Side-chain changes in a minibinder against 3-hexulose-6-phosphate synthase

The target is 3-hexulose-6-phosphate synthase from Bacillota, or possibly one domain of it: MELQLALDRIEKKRAIDIVESLKDLIDIVEIGTPFSIMQPIEIINDFKKISPCLRVLADYKIMDGGYALAEIAYKAGADIVTVSAQTWDETILQTIQAARDYGKQVLVDMMGIKEEDIAERGKQIDNMHPDYICTHRAVSVNRETSSEKTLKILRETIRQTKIAVAGGIDLETLPKVLTYQPDLVIIGSAITNATEPRKVTKQIYEIMGKKK

The starting design is a 94-residue minibinder: GDEDERVGMLRMRYVFLNFVFFEAPDDDSEDRLEDYQELKEAVQELPPEELREMLRDHLRRLDRASSPEDARREARRLRDEIIRRGRERLRRRR

The predicted pose of the binder on its target:
């Protein structure tokens, strides 16, 4: 089971300092979408340099230009890019092809997929053979569905692909999320906004049953 | 060089477009991909510097938002302003 740190609304210096202090506890650092917009492409390499054991994910939520946008990230040193489950199948397949050509990985992000559609869309994406499928909170009849509920749906549906879970995960919600055995847990503000990010991350690491 | 700058601008435009699209969902939309294409056309008309400024201003407004409803309203304002500015630039070229 892997731990990913999401960096969204954060200043570059603080982000680097946090990742430096957490590099022995996390497996993946995510360059979140707003962070990616505000920083030059070289930000990817800035995090790659922190540790050879860290993988860097570029959270581009690709909708169009799948091969070209993925290629830009991989050439800059990204290990994983994200593509939206909401886009055309051809875009998802082209993004996966770019990952295969570069020896890299793709995460398909289920954000924005309605609760009633998660099972069918998840099955379609599983048949495309991405590296990860990620679920978040879902909207159904003007209500948000929790991350653990959407994770349950995917766990019951996915046959081949690793399952990632994101969306409001903290120390209180993590144990329920873990009952569905995700392959990757994605945590952002619960770590980056903590008074002591390393202390919180150690507690997360222990709850996940990881040893260091 | 000039090619590296063009690639950097292309990346920034697409990632910005994707951010706005996901932050301002239309729950009543019947065709999410058509909504994406409309927003894309508007974003393509705006200079990258303007897009970054709009994002920075949006994030400052979100820092002052007091509820999820306020945040959704700000995201809709950003989307609508992008579409308005993009359409105005396209009209001026014709």

The target site includes a largely nonpolar helical patch (Thr33, Pro34, Ile37, Met38), a loop from Tyr60 to Asp64, a helix bearing Leu69 and Ile72, and a loop from Gln86 to Trp88. Three binder helices face it. Every structure and binding outcome here is computed rather than measured. Each step starts from the best design so far and is compared with it.

How does the F19V variant compare with the starting design in predicted affinity? It falls far short. In helix 1, the binder's Phe19 rests against the target's Thr33, Pro34 and Ile37, whereas valine misses Pro34. The smaller side chain probably leaves this patch underfilled.

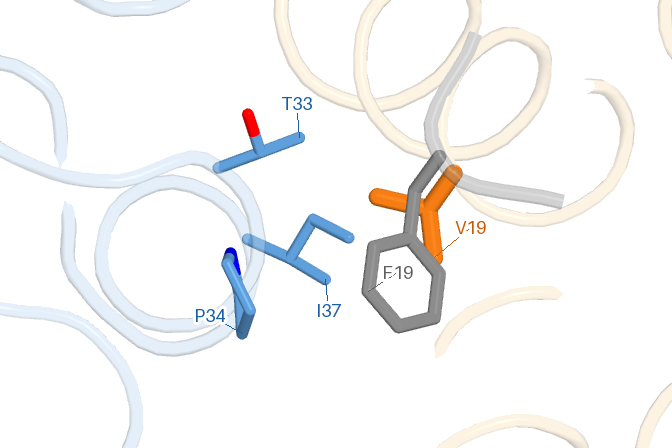
F19V beside target Thr33, Pro34 and Ile37, with the old side chain gray, the new one orange and target residues blue. Dashes in these pictures mark polar contacts in a single prediction; the discussion ignores those that don't recur across predictions.

Might the Y36F variant be expected to bind more poorly? Yes, poorer binding is expected. Either ring, projecting from binder helix 2, lies against the target's Met63 and Asp64. The hydroxyl seems to matter, though these unchanged contacts do not show why.

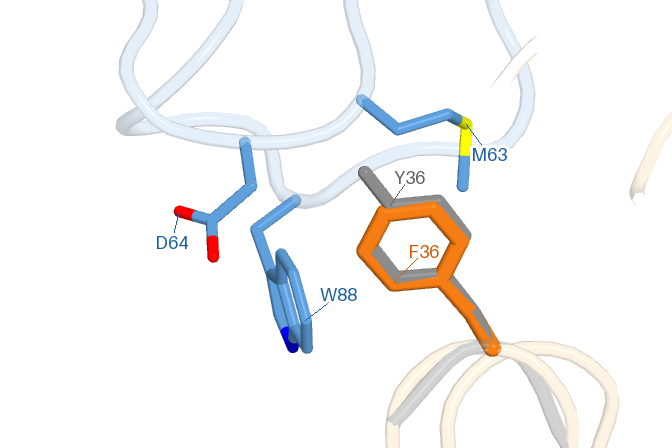
Y36F with target Met63, Asp64 and Trp88.

Which direction does predicted binding move with V7T, F19Y, R32P and Y36Q together? Downward. The binder's Thr7 and Tyr19 keep the old contacts, but Pro32 gives up arginine's hydrogen bond to target Gln86, and Gln36 loses hold of target Met63 and Asp64. Proline may also disturb helix 2, although no single change can be blamed.

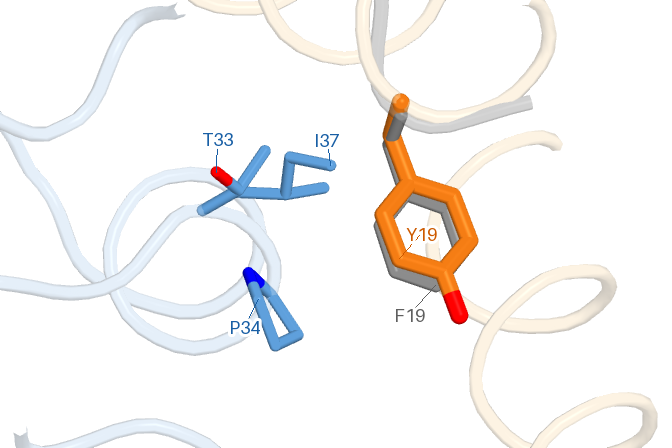
F19Y with target Thr33, Pro34 and Ile37.

Is the variant with V7A, R11M, F16Y and R52K worth pursuing for binding? No, it is predicted to bind worse. The binder's Arg11 hydrogen-bonds to the target backbone at Ser36 and Gln39; methionine loses those bonds and the contacts with target Leu69 and Ile72. Binder Lys52 likewise drops a backbone bond to target Ile37 and touches Met38 instead, while binder Ala7 and Tyr16 keep their partners. Lost packing and lost bonds could both contribute.

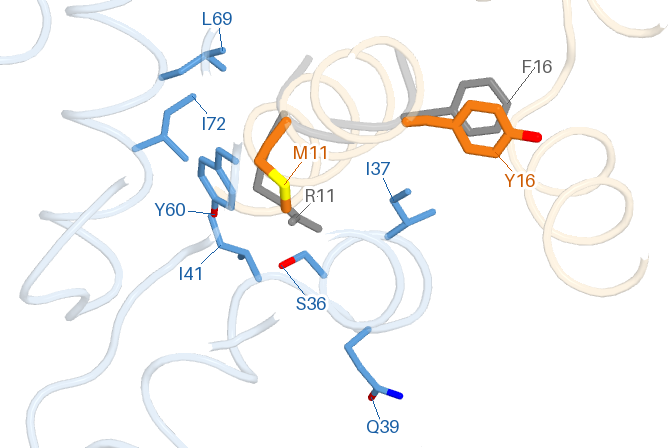
R11M and F16Y among target Ser36, Ile37, Gln39, Ile41, Tyr60, Leu69 and Ile72.

Assume L33I and L59K are introduced. Is binding predicted to drop? Yes, it is. The binder's Ile33 still meets target Trp88 but no longer Thr87. In helix 3, Lys59 trades leucine's contact with target Arg9 for a salt bridge to target Glu11. The new charge pair apparently does not repay the lost packing.

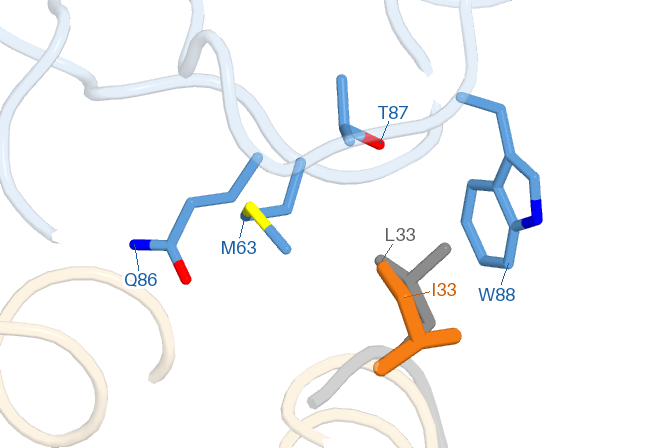
L33I near target Met63, Gln86, Thr87 and Trp88.

True or false: N18M with L62Q weakens predicted binding. True. The binder's Asn18 hydrogen-bonds to the target backbone at Tyr60 and Lys61, while methionine merely leans on that loop. Binder Gln62 adds a hydrogen bond to target Arg9, and binder Arg11 slips off target Leu69. Losing the backbone bonds is a plausible cause, though it is not isolated here.

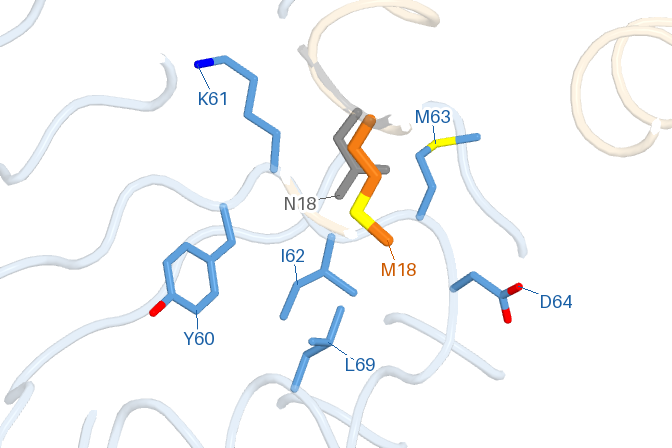
N18M beside the target loop from Tyr60 to Asp64.

How does the R11Q variant compare with the best design so far in modelled affinity? It matches closely, so the starting design stays. Glutamine loses the bonds to the target's Ser36 and Gln39 backbone, but keeps contact with Ile41, Tyr60, Leu69 and Ile72 and hydrogen-bonds to Tyr60. Arginine's bonds thus seem replaceable when the packing survives and another polar contact forms.

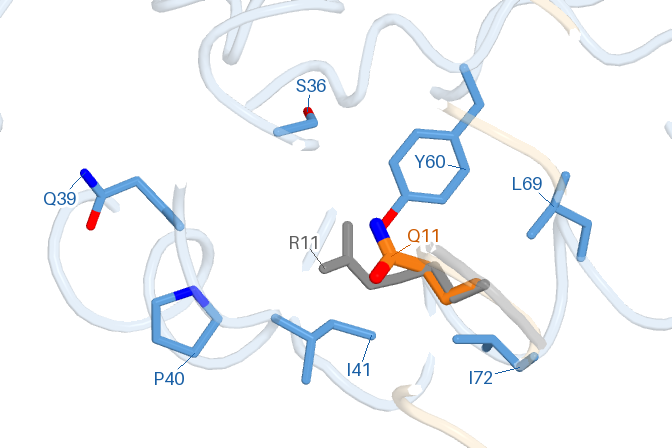
R11Q among target Ser36, Gln39, Ile41, Tyr60, Leu69 and Ile72.

Might the L55F variant be expected to bind more poorly? No, it is expected to bind better, and the change is carried forward. In helix 3, the binder's Leu55 touches target Ile37 and Met38, and phenylalanine reaches Pro34 as well. The larger ring probably covers this nonpolar patch more fully.

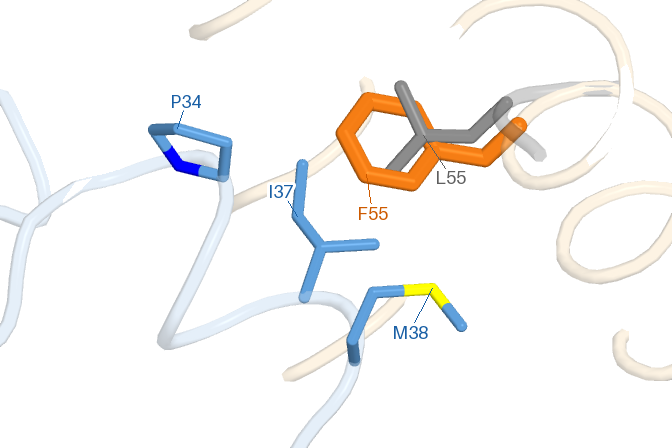
L55F with target Pro34, Ile37 and Met38.

Which way does computed binding move with L10F and F19Y? Upward, and both changes are kept. The binder's Leu10 has no lasting contact with the target, but Phe10 reaches the target's Ala68 and Ile72. Binder Tyr19 touches the same residues as phenylalanine. The added nonpolar contact is the more visible explanation, but the hydroxyl may also contribute.

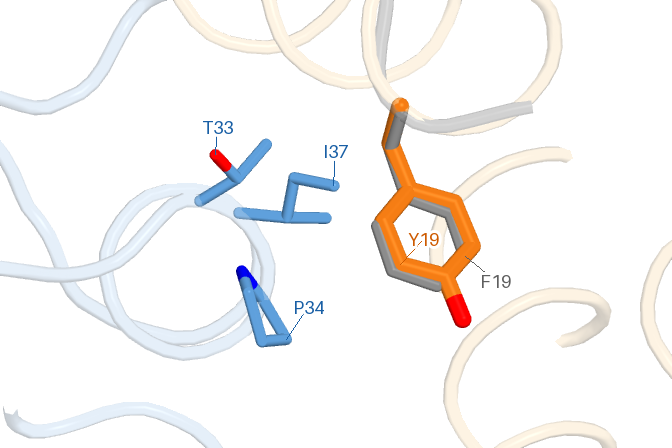
F19Y beside target Thr33, Pro34 and Ile37.

Is the F16W variant worth pursuing? No, its predicted binding is worse. Both rings sit on target Ile37, so tryptophan gains no partner, and the binder's Met12 loses its own contact with that isoleucine. The extra bulk may crowd the neighboring helical turn.

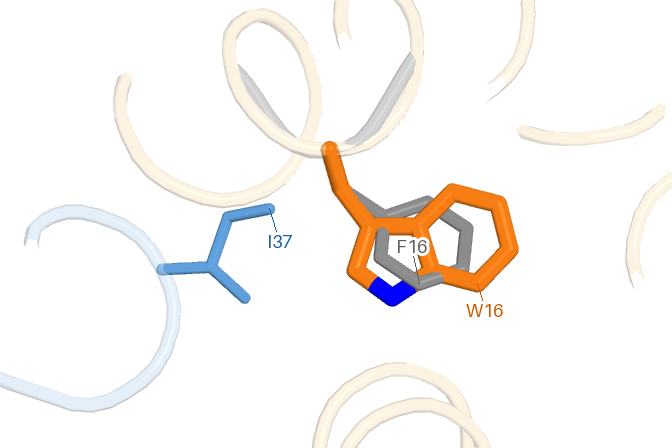
F16W with target Ile37.

Suppose N18Q is introduced. Is binding predicted to drop? Yes, a drop is predicted. Glutamine bonds to the target backbone at Tyr60 and Met63, where asparagine bonds at Tyr60 and Lys61. New contacts with target Ile62 and, through binder Phe10 and Tyr14, with target Leu69 do not compensate. Together with the methionine variant, this suggests that the shorter amide fits the loop best.

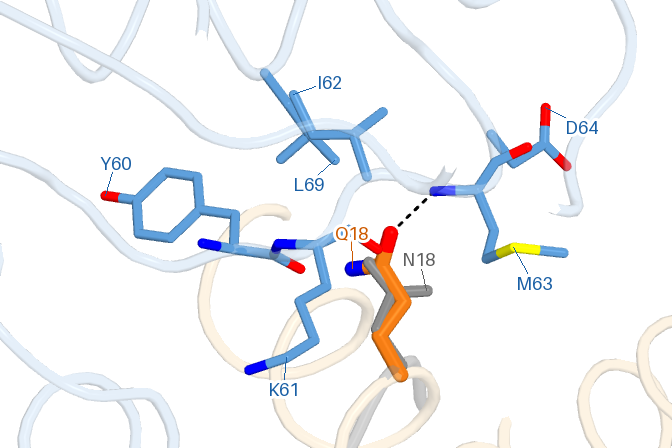
N18Q with target Tyr60 through Asp64 and Leu69.

True or false: E23A with Q37R makes a weaker binder. False; predicted binding barely shifts, and neither change is kept. Binder position 23 makes no stable target contact in either form, and position 37 lies against target Trp88 as glutamine or arginine.

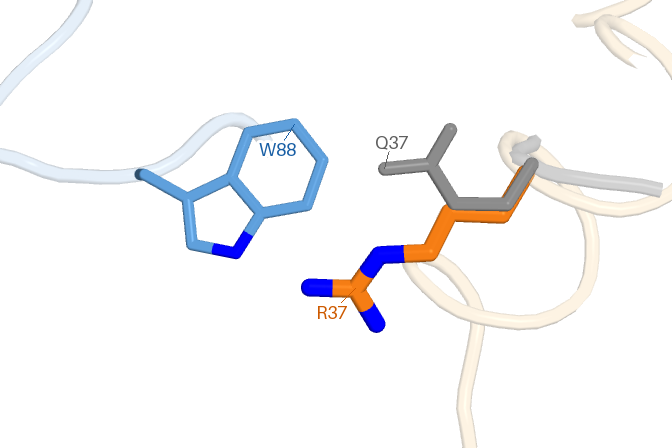
Q37R with target Trp88.

How does the variant with F22W and L33W compare in predicted affinity? It falls short of the best design so far. The binder's Trp22 gains target Tyr60 but loses Met111, while Trp33 only keeps the existing contact with target Trp88. Binder Met12 and Gln37 also part from target Ile37 and Trp88, respectively. Two bulky rings may be more than the interface comfortably holds.

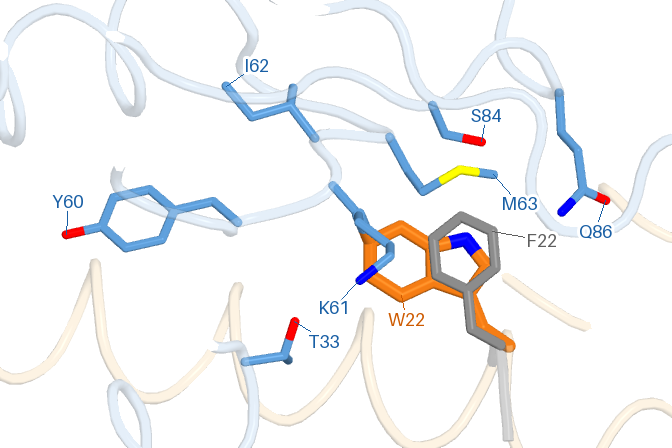
F22W among target Tyr60, Lys61, Met63, Ser84 and Gln86.

Might F22D be expected to weaken binding? No, predicted binding is similar, and the binder keeps Phe22. Aspartate gives up the target's Met63 and Ser84, retains Lys61 and Met111, and hydrogen-bonds to Gln86. In this partly polar pocket, a hydrogen bond can apparently stand in for some ring packing.

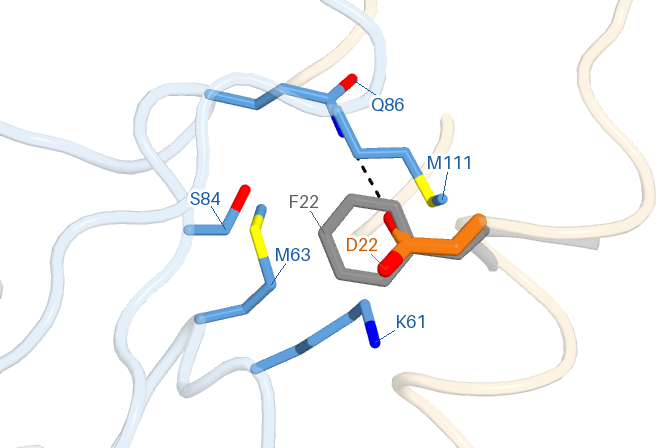
F22D with target Lys61, Met63, Ser84, Gln86 and Met111.

Which direction does predicted binding move with D2S, G8E, F22H and R56E? Upward, and all four are kept. The binder's His22 retains phenylalanine's partners and adds a hydrogen bond to target Ser84. Where glycine makes no steady contact, binder Glu8 meets target Pro40 and Ile41 and bonds to the Ile41 backbone, despite the like charge of target Glu42 nearby. Binder Glu56 still touches target Met38, and Ser2 stays off the interface. The new hydrogen bonds plausibly help, but their effects cannot be separated.

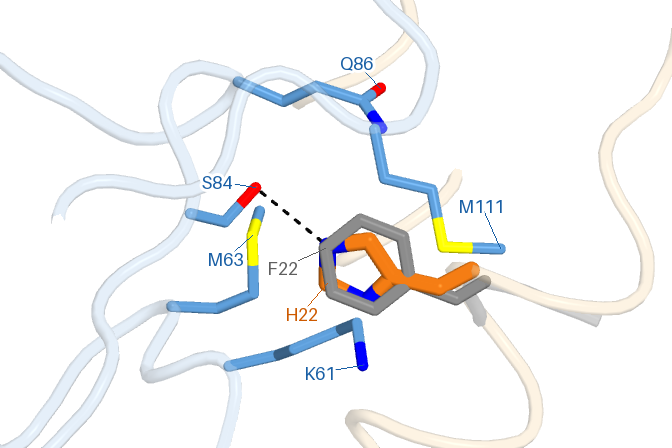
F22H with target Lys61, Met63, Ser84, Gln86 and Met111.

The best design overall carries D2S, G8E, L10F, F19Y, F22H, L55F and R56E. Its interface is modelled with confidence, and it is predicted to bind far better than the start.

Its sequence is: GSEDERVEMFRMRYVFLNYVFHEAPDDDSEDRLEDYQELKEAVQELPPEELREMFEDHLRRLDRASSPEDARREARRLRDEIIRRGRERLRRRR

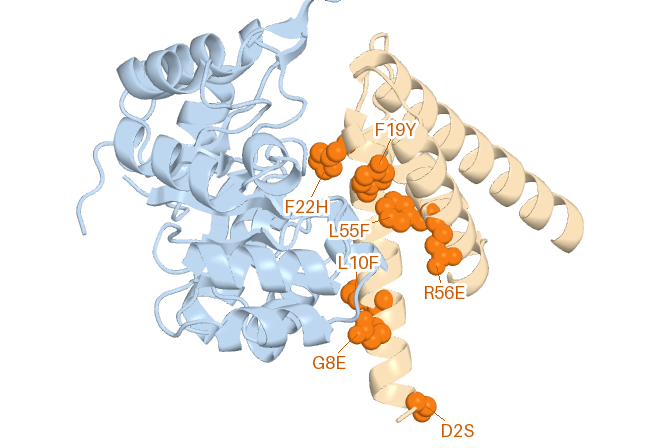
The final complex, with the target pale blue, the binder pale orange and side chains that differ from the start as orange spheres.

For this target, the predictions favor aromatic rings at binder positions 19 and 55, covering the target's Pro34 and Ile37. Along the target loop from Tyr60 to Asp64, they favor the binder's Asn18 for backbone hydrogen bonds and Tyr36 with its hydroxyl intact. Binder position 11 suits a long polar side chain that both packs and bonds, either arginine or glutamine.

With support only from combined changes, they also favor binder Phe10 against the target's Ala68 and Ile72, binder Glu8 at the target's Ile41 backbone, and binder His22 near target Ser84, a position that tolerates phenylalanine or aspartate too. The binder changes they discourage are shrinking position 19 to valine, lengthening Asn18, and placing tryptophan at 16 or at 22 and 33 together. Combinations that sacrifice contacts made by the binder's Arg32, Leu33 or Leu59 are also predicted to fare worse.